# Editing a minibinder against a LysR-type protein from Paracoccus yeei

The site on this HTH lysR-type domain-containing protein posed a mixed chemical problem: covering nonpolar helical surface while accommodating nearby charges and a loop.

Target sequence: MNFRKTGTMDTRQLKTLLAIIESGSFSRAAEAVHLTVSAVSQQIQALEQEVGAPLFDRTSRPPRLTAAGQQMVELADQMVRAAENAIDAISGRKLIGSRICSASA

Starting 72-residue minibinder: MSKSSKKERTAKALALELWFRDLMKDIIREILIEKRKGGEDVSDEEIEEVLDAMKDERTKLMIKFLKIFLKQ

Computed backbone of the complex, before any changes:
């Protein structure tokens, strides 16, 4: 069974990148997404191929984000914050009165 | 070179727009699940309501997303 996705428009790759950034390591990300570290690395490599540039500088120890990787991190953070703000706005409309809800992403 | 190259870039941009929307849905779902503390159903309608509420911000973020993936 050869499952192949041309163009690799799967959300798993970006979710894996977000997990690495949030946890600070490939190992912790692998645990979070229920994959091996090797599979996490392969998913990041596939994402790097789609971007056309490396997201991590693997010559440094530990690996560091490249400029493209930093752009992806900034974007992901903005996406989460925008979603949180929208959810909070909807909750305020639905609940009359002050509701103090710490929604962390 | 202009016609075939432009068609390929346009097709990639459309695919990336769909991918971006799917990523936003996943993020929204995760936030809603976390708020419910093991609550079961996050309906598609709730996700779409959030997407609609953030439409302007989504457009700005989508442009940044496309720039990264289209090598802009």
């Amino acid at each position: 069974m050869n499952f192949r996705k041309t163009g690799t428009m799967d959300t798993r790759q970006l979710k894996t990148l977000l997990a690495i950034i949030e946890s600070g390591s490939f190992s912790r990300a692998a645990e979070a997404v229920h994959l091996t570290v090797s599979a996490v690395s392969q998913q990041i490599q596939a994402l790097e191929q789609e971007v056309g540039a490396p997201l991590f500088d693997r010559t440094s120890r530990p690996p560091r984000l490249t400029a493209a990787g930093q752009q992806m991190v900034e974007l992901a953070d903005q996406m989460v914050r925008a979603a949180e703000n929208a959810i909070d706005a909807i909750s305020g409309r639905k609940l009359i009165g002050s509701r103090i809800c710490s929604a962390s992403a | 070179m202009s016609k075939s190259s432009k068609k390929e870039r346009t097709a990639k941009a459309l695919a990336l727009e769909l991918w971006f929307r799917d990523l936003m849905k996943d993020i929204i779902r995760e936030i809603l699940i976390e708020k419910r503390k093991g609550g079961e159903d996050v309906s598609d309608e709730e996700i779409e309501e959030v997407l609609d509420a953030m439409k302007d911000e989504r457009t700005k973020l989508m442009i940044k997303f496309l720039k990264i993936f289209l090598k802009q």

All structures and binding effects were computed rather than measured. Each candidate was compared with the current lead, initially the starting design. Residues belong to the binder unless marked as the target's.

## Asp12 and Arg61

Once lysine 12 to aspartate and leucine 61 to arginine were in the sequence, predicted affinity was far lower. Leu61, on helix 2, had rested against target Leu75, Gln78 and Met79, where burying a charge would probably be costly. Lys12 had grazed target Glu50. The candidate could not be placed reliably.

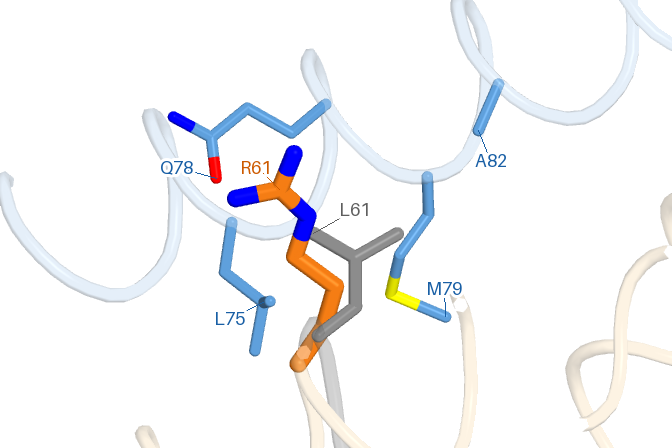
Leucine 61 to arginine, overlaid on the earlier pose (old side chain gray, new orange), with target Leu75 and Met79 in blue. Only one of the repeated predictions is pictured each time, with dashes for its possible hydrogen bonds; a bond that most other predictions lack is treated as absent in the text.

## Tyr20 and Pro23

Taken together, phenylalanine 20 to tyrosine and leucine 23 to proline appeared to disfavor predicted binding strongly. Both original residues had touched target Met79, and no dependable pose remained. Proline may have disrupted helix 1.

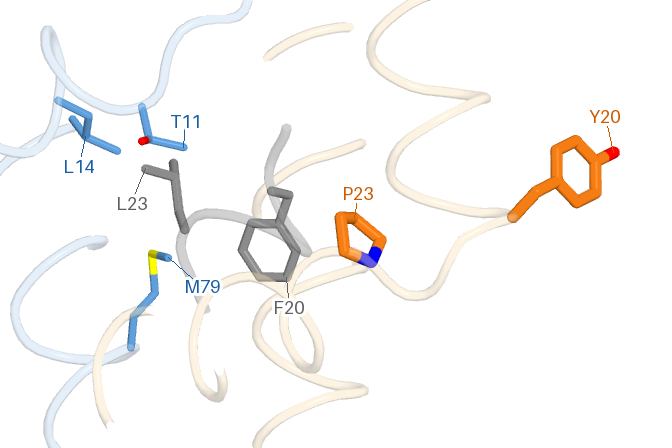
Phenylalanine 20 to tyrosine and leucine 23 to proline, overlaid on the earlier pose near target Leu14 and Met79.

## Tyr16 and Phe54

With leucine 16 to tyrosine and methionine 54 to phenylalanine, binding was predicted to be essentially untouched. Position 16 traded contact with target Met9 for a hydrogen bond to target Glu50. Phe54 covered target Ala82, Ala83 and Ala86, as methionine had. Neither edit was kept.

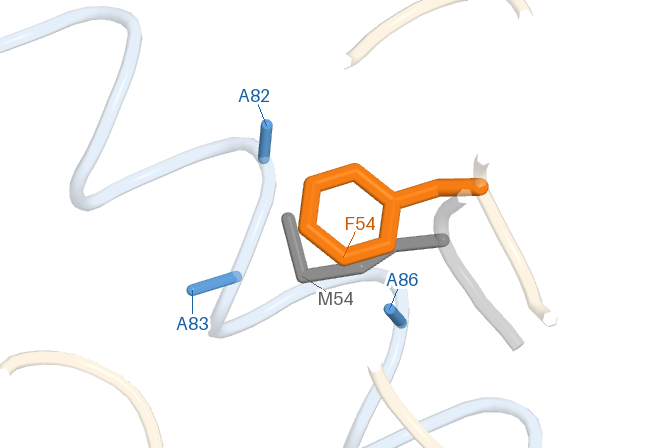
Methionine 54 to phenylalanine beside target Ala82, Ala83 and Ala86.

## Phe19 and Val69

After tryptophan 19 to phenylalanine and phenylalanine 69 to valine, predicted affinity was about unchanged, and the current lead stayed. Both smaller residues covered less surface, and position 19 lost its hydrogen bond to the target Asp10 backbone. A new salt bridge from Glu49 to target Lys94 may have compensated.

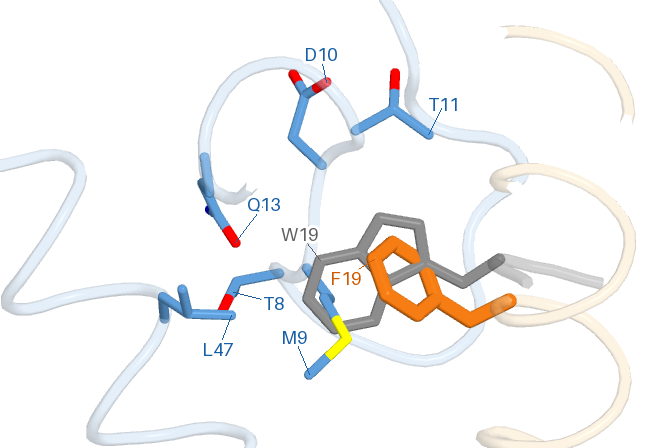
Tryptophan 19 to phenylalanine near target Met9 and Asp10.

## Ile20 and Thr31

Together, phenylalanine 20 to isoleucine and isoleucine 31 to threonine disfavored modelled binding. Ile20 scarcely reached target Met79, while Thr31 kept target Ile87 but lost target Ala83 and Glu84, suggesting poorer nonpolar coverage by helix 1.

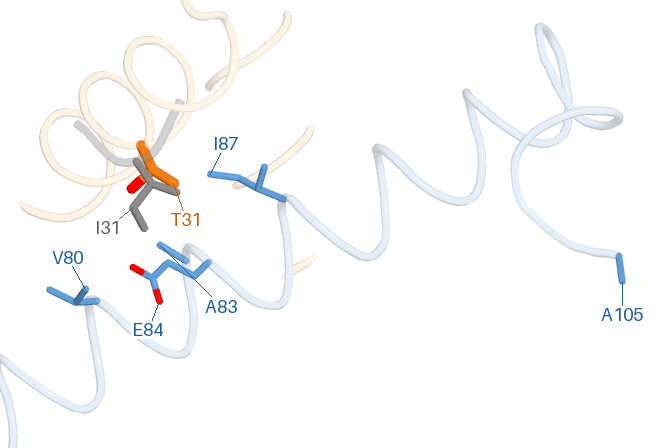
Isoleucine 31 to threonine near target Ala83, Glu84 and Ile87.

## Met20 and Tyr69

If phenylalanine 20 to methionine and phenylalanine 69 to tyrosine were made, binding was expected to be compromised. Met20 only brushed target Met79, and position 69 lost target Leu47 and Glu50. Either loss could have mattered, although valine 69 had shed those contacts without a net penalty.

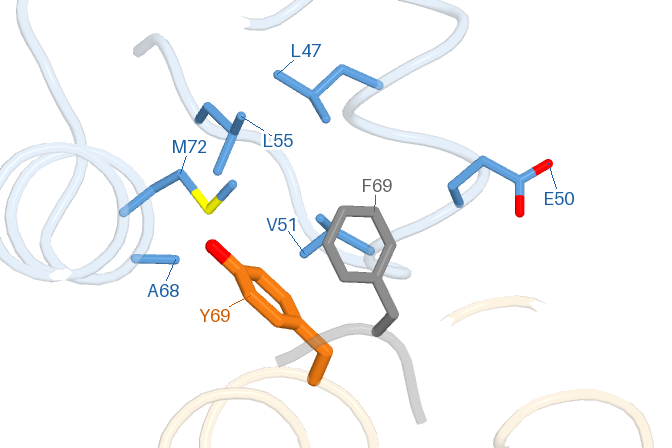
Phenylalanine 69 to tyrosine near target Val51 and Met72.

## Arg30 and Lys61

Once glutamate 30 to arginine and leucine 61 to lysine were present, predicted affinity fell. A salt bridge to target Lys15 became a meeting of like charges. Lys61 kept leucine's partners but brought charge to a largely nonpolar patch, another plausible cost.

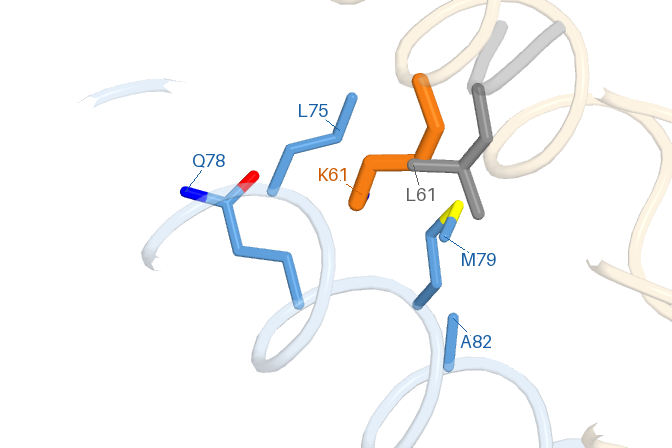
Leucine 61 to lysine beside target Leu75, Gln78 and Met79.

## Phe22 and Tyr54

As a pair, aspartate 22 to phenylalanine and methionine 54 to tyrosine strongly disfavored computed binding. Phe22 skimmed the target loop, the binder shifted, and Phe69 lost target Met72. Tyr54 still covered the target alanines, where its hydroxyl may have fitted poorly.

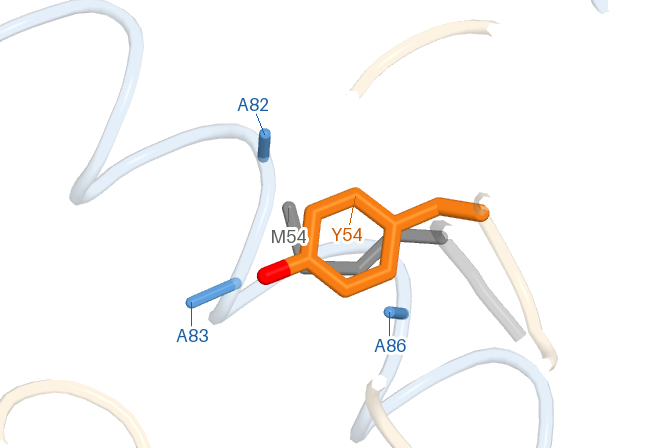
Methionine 54 to tyrosine beside target Ala82, Ala83 and Ala86.

## Arg22 and Leu65

With aspartate 22 to arginine and phenylalanine 65 to leucine, binding was predicted to improve. Asp22 had only grazed target Thr11, whereas Arg22 formed salt bridges with target Asp10 and Glu50. Leu65 preserved contact with target Leu75. Charge pairing offered a plausible explanation, though neither edit was isolated. This candidate became the current lead.

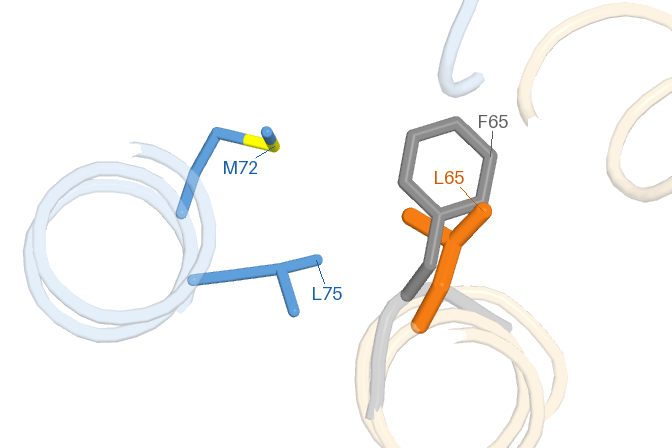
Phenylalanine 65 to leucine near target Met72 and Leu75, with the old binder overlaid on the new pose.

## Asp19 and Glu59

Once tryptophan 19 to aspartate and threonine 59 to glutamate were added, predicted affinity was higher. In the current lead, Trp19 had lain against target Leu47, Glu50 and Val51. Asp19 instead hydrogen-bonded to the backbone and side chain of target Thr8, while Leu23 and Phe69 gained target Met9, suggesting a closer fit to the loop. Position 59 made no persistent contact in either form. Both edits were carried forward.

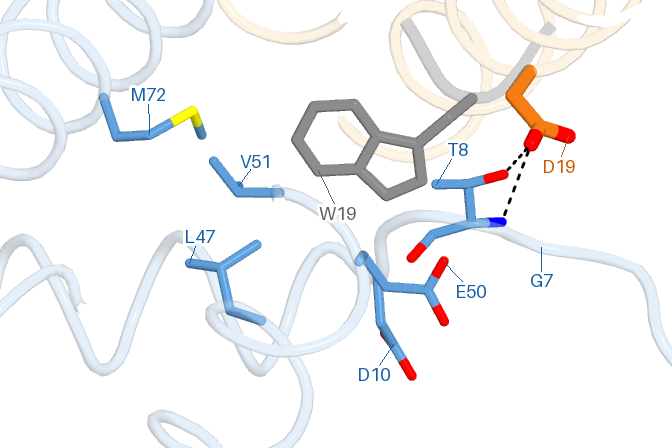
Tryptophan 19 to aspartate near target Thr8, Leu47 and Glu50.

## Arg35 and Ala69

Taken together, lysine 35 to arginine and phenylalanine 69 to alanine appeared neutral for predicted binding and were not retained. Arg35 preserved the salt bridge to target Asp88 but lost target Ile87. Ala69 touched only target Val51, suggesting that the ring was dispensable.

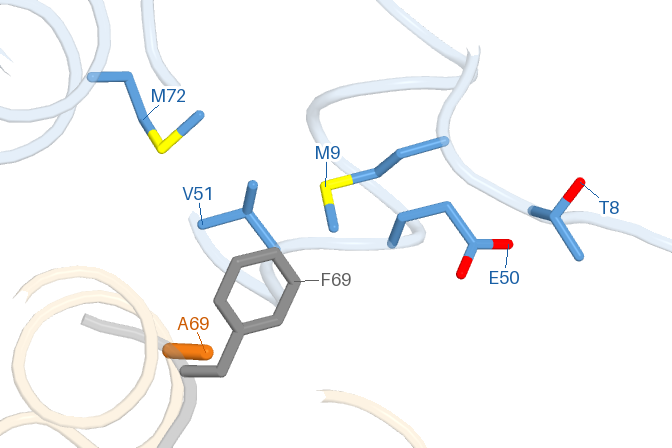
Phenylalanine 69 to alanine near target Val51 and Met72.

## Gln15 and Phe61

If alanine 15 to glutamine and leucine 61 to phenylalanine were made, binding was expected to suffer. Position 15 remained without steady contact. Phe61 additionally reached target Ala82, but Met54 lost target Ala86, so the ring may have disturbed neighboring packing.

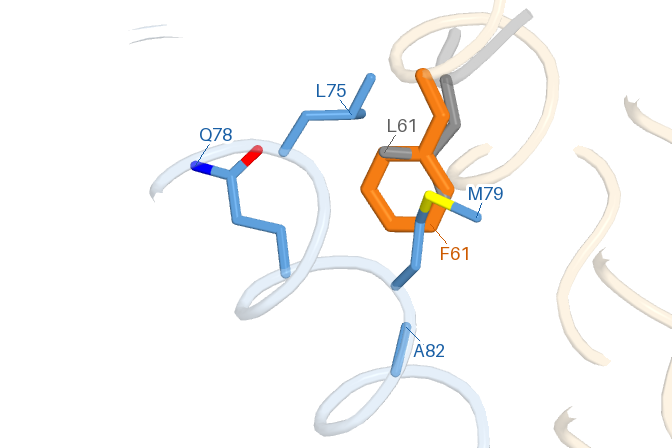
Leucine 61 to phenylalanine beside target Met79 and Ala82.

## Glu52 and Phe61

After aspartate 52 to glutamate and leucine 61 to phenylalanine, predicted affinity was far lower. Neither residue at 52 engaged the target steadily. Phe61 again reached target Ala82 as Met54 lost target Ala86, and Glu30 stopped resting on target Thr11. The contacts did not clearly explain the larger penalty.

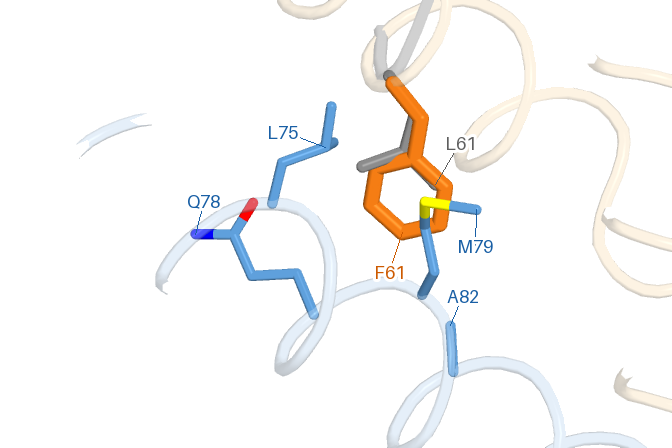
Leucine 61 to phenylalanine beside target Leu75 and Gln78.

## Met27 and Leu35

Jointly, isoleucine 27 to methionine and lysine 35 to leucine strongly disfavored modelled binding. Position 27 exchanged target Val80 for target Leu14, and the salt bridge to target Asp88 disappeared. The binder moved, separating Phe20 and Leu23 from target Met79, which probably outweighed its new nonpolar contacts.

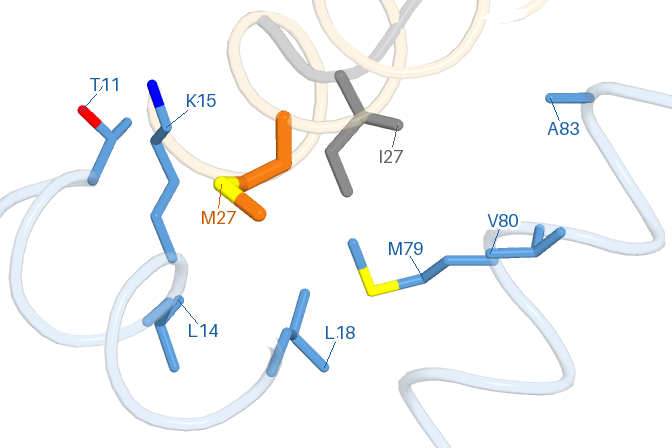
Isoleucine 27 to methionine near target Leu14, Met79 and Val80.

## Glu24 and His26

With methionine 24 to glutamate and aspartate 26 to histidine, binding was predicted to be severely compromised. Position 24 lost target Met79, presumably a poor partner for a carboxylate. His26 gained a hydrogen bond to target Thr11, but Glu30 lost its own.

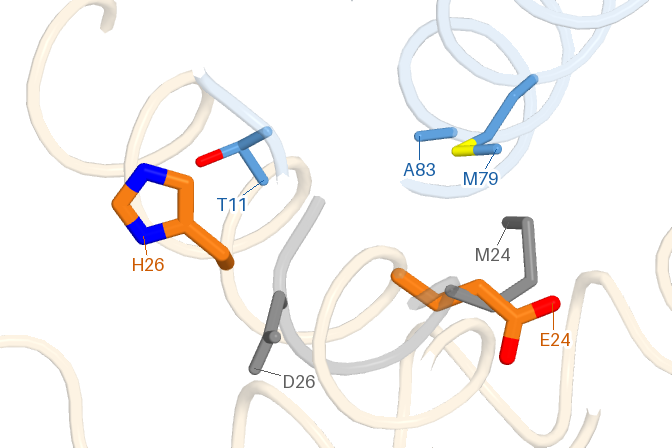
Methionine 24 to glutamate and aspartate 26 to histidine near target Thr11 and Met79.

## Trp22 and Asn23

Once arginine 22 to tryptophan and leucine 23 to asparagine were in place, predicted affinity was lower. Trp22 lacked the hydrogen bond that Arg22 made to the target Met9 backbone in the current lead. Asn23 hydrogen-bonded to target Thr11, apparently too little to replace leucine's packing against target Met9, Leu14 and Met79.

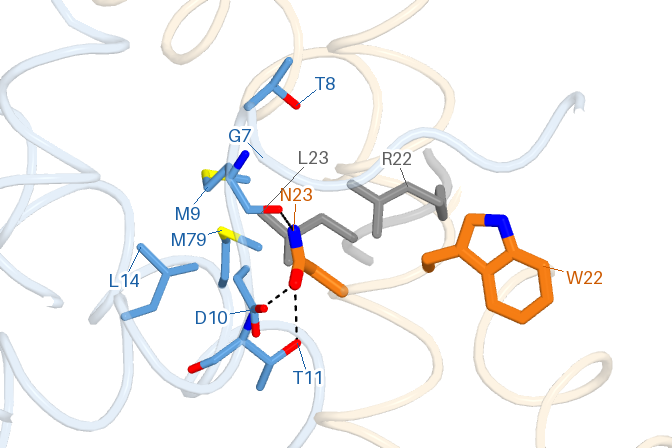
Arginine 22 to tryptophan and leucine 23 to asparagine near target Met9 and Thr11.

## Lys22 and Ala54

Together, arginine 22 to lysine and methionine 54 to alanine disfavored computed binding. Lys22 kept the charge but lost the backbone hydrogen bond, and Ala54 hardly reached target Ala82 and Ala86. Both may have been too short.

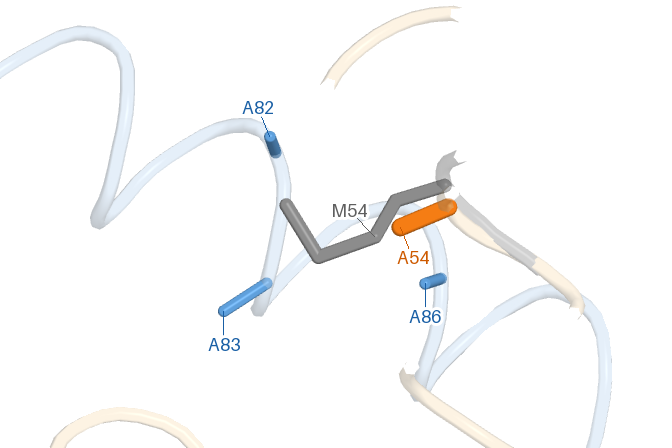
Methionine 54 to alanine beside target Ala82, Ala83 and Ala86.

## Asp19, Arg22, Glu59 and Leu65

The best design combined aspartate 22 to arginine, phenylalanine 65 to leucine, tryptophan 19 to aspartate and threonine 59 to glutamate. It was predicted to be far better than the start, with a confidently modelled interface.

Final sequence: MSKSSKKERTAKALALELDFRRLMKDIIREILIEKRKGGEDVSDEEIEEVLDAMKDEREKLMIKLLKIFLKQ

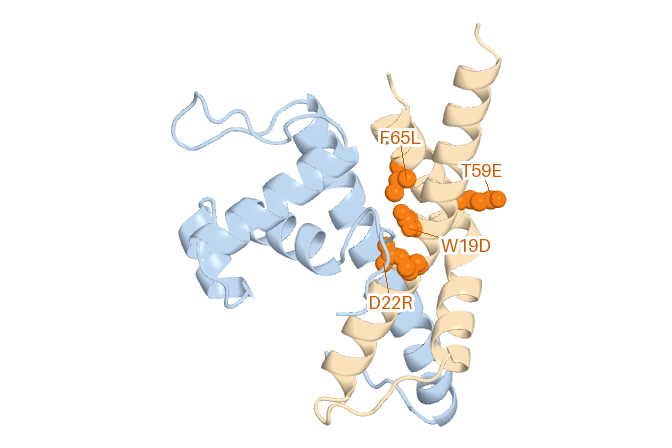
The final complex, with the target pale blue, the binder pale orange and edited side chains as orange spheres.

Because edits came in pairs, preferences at single positions remained inferences. The predictions favored a nonpolar core of Phe20, Leu23, Met24, Ile27 and Leu61 around target Met79, extended by Ile31 and by methionine or phenylalanine at 54. At the edges, they favored matched polar partners: Asp19 and Arg22 hydrogen-bonding to the target loop, an acid at 30 facing target Lys15, and a base at 35 facing target Asp88. Position 65 accepted leucine, and 69 tolerated small nonpolar residues. The predictions argued against charge or proline in the core, an aromatic ring at 61, alanine or tyrosine at 54, and loosening the packing around target Met79.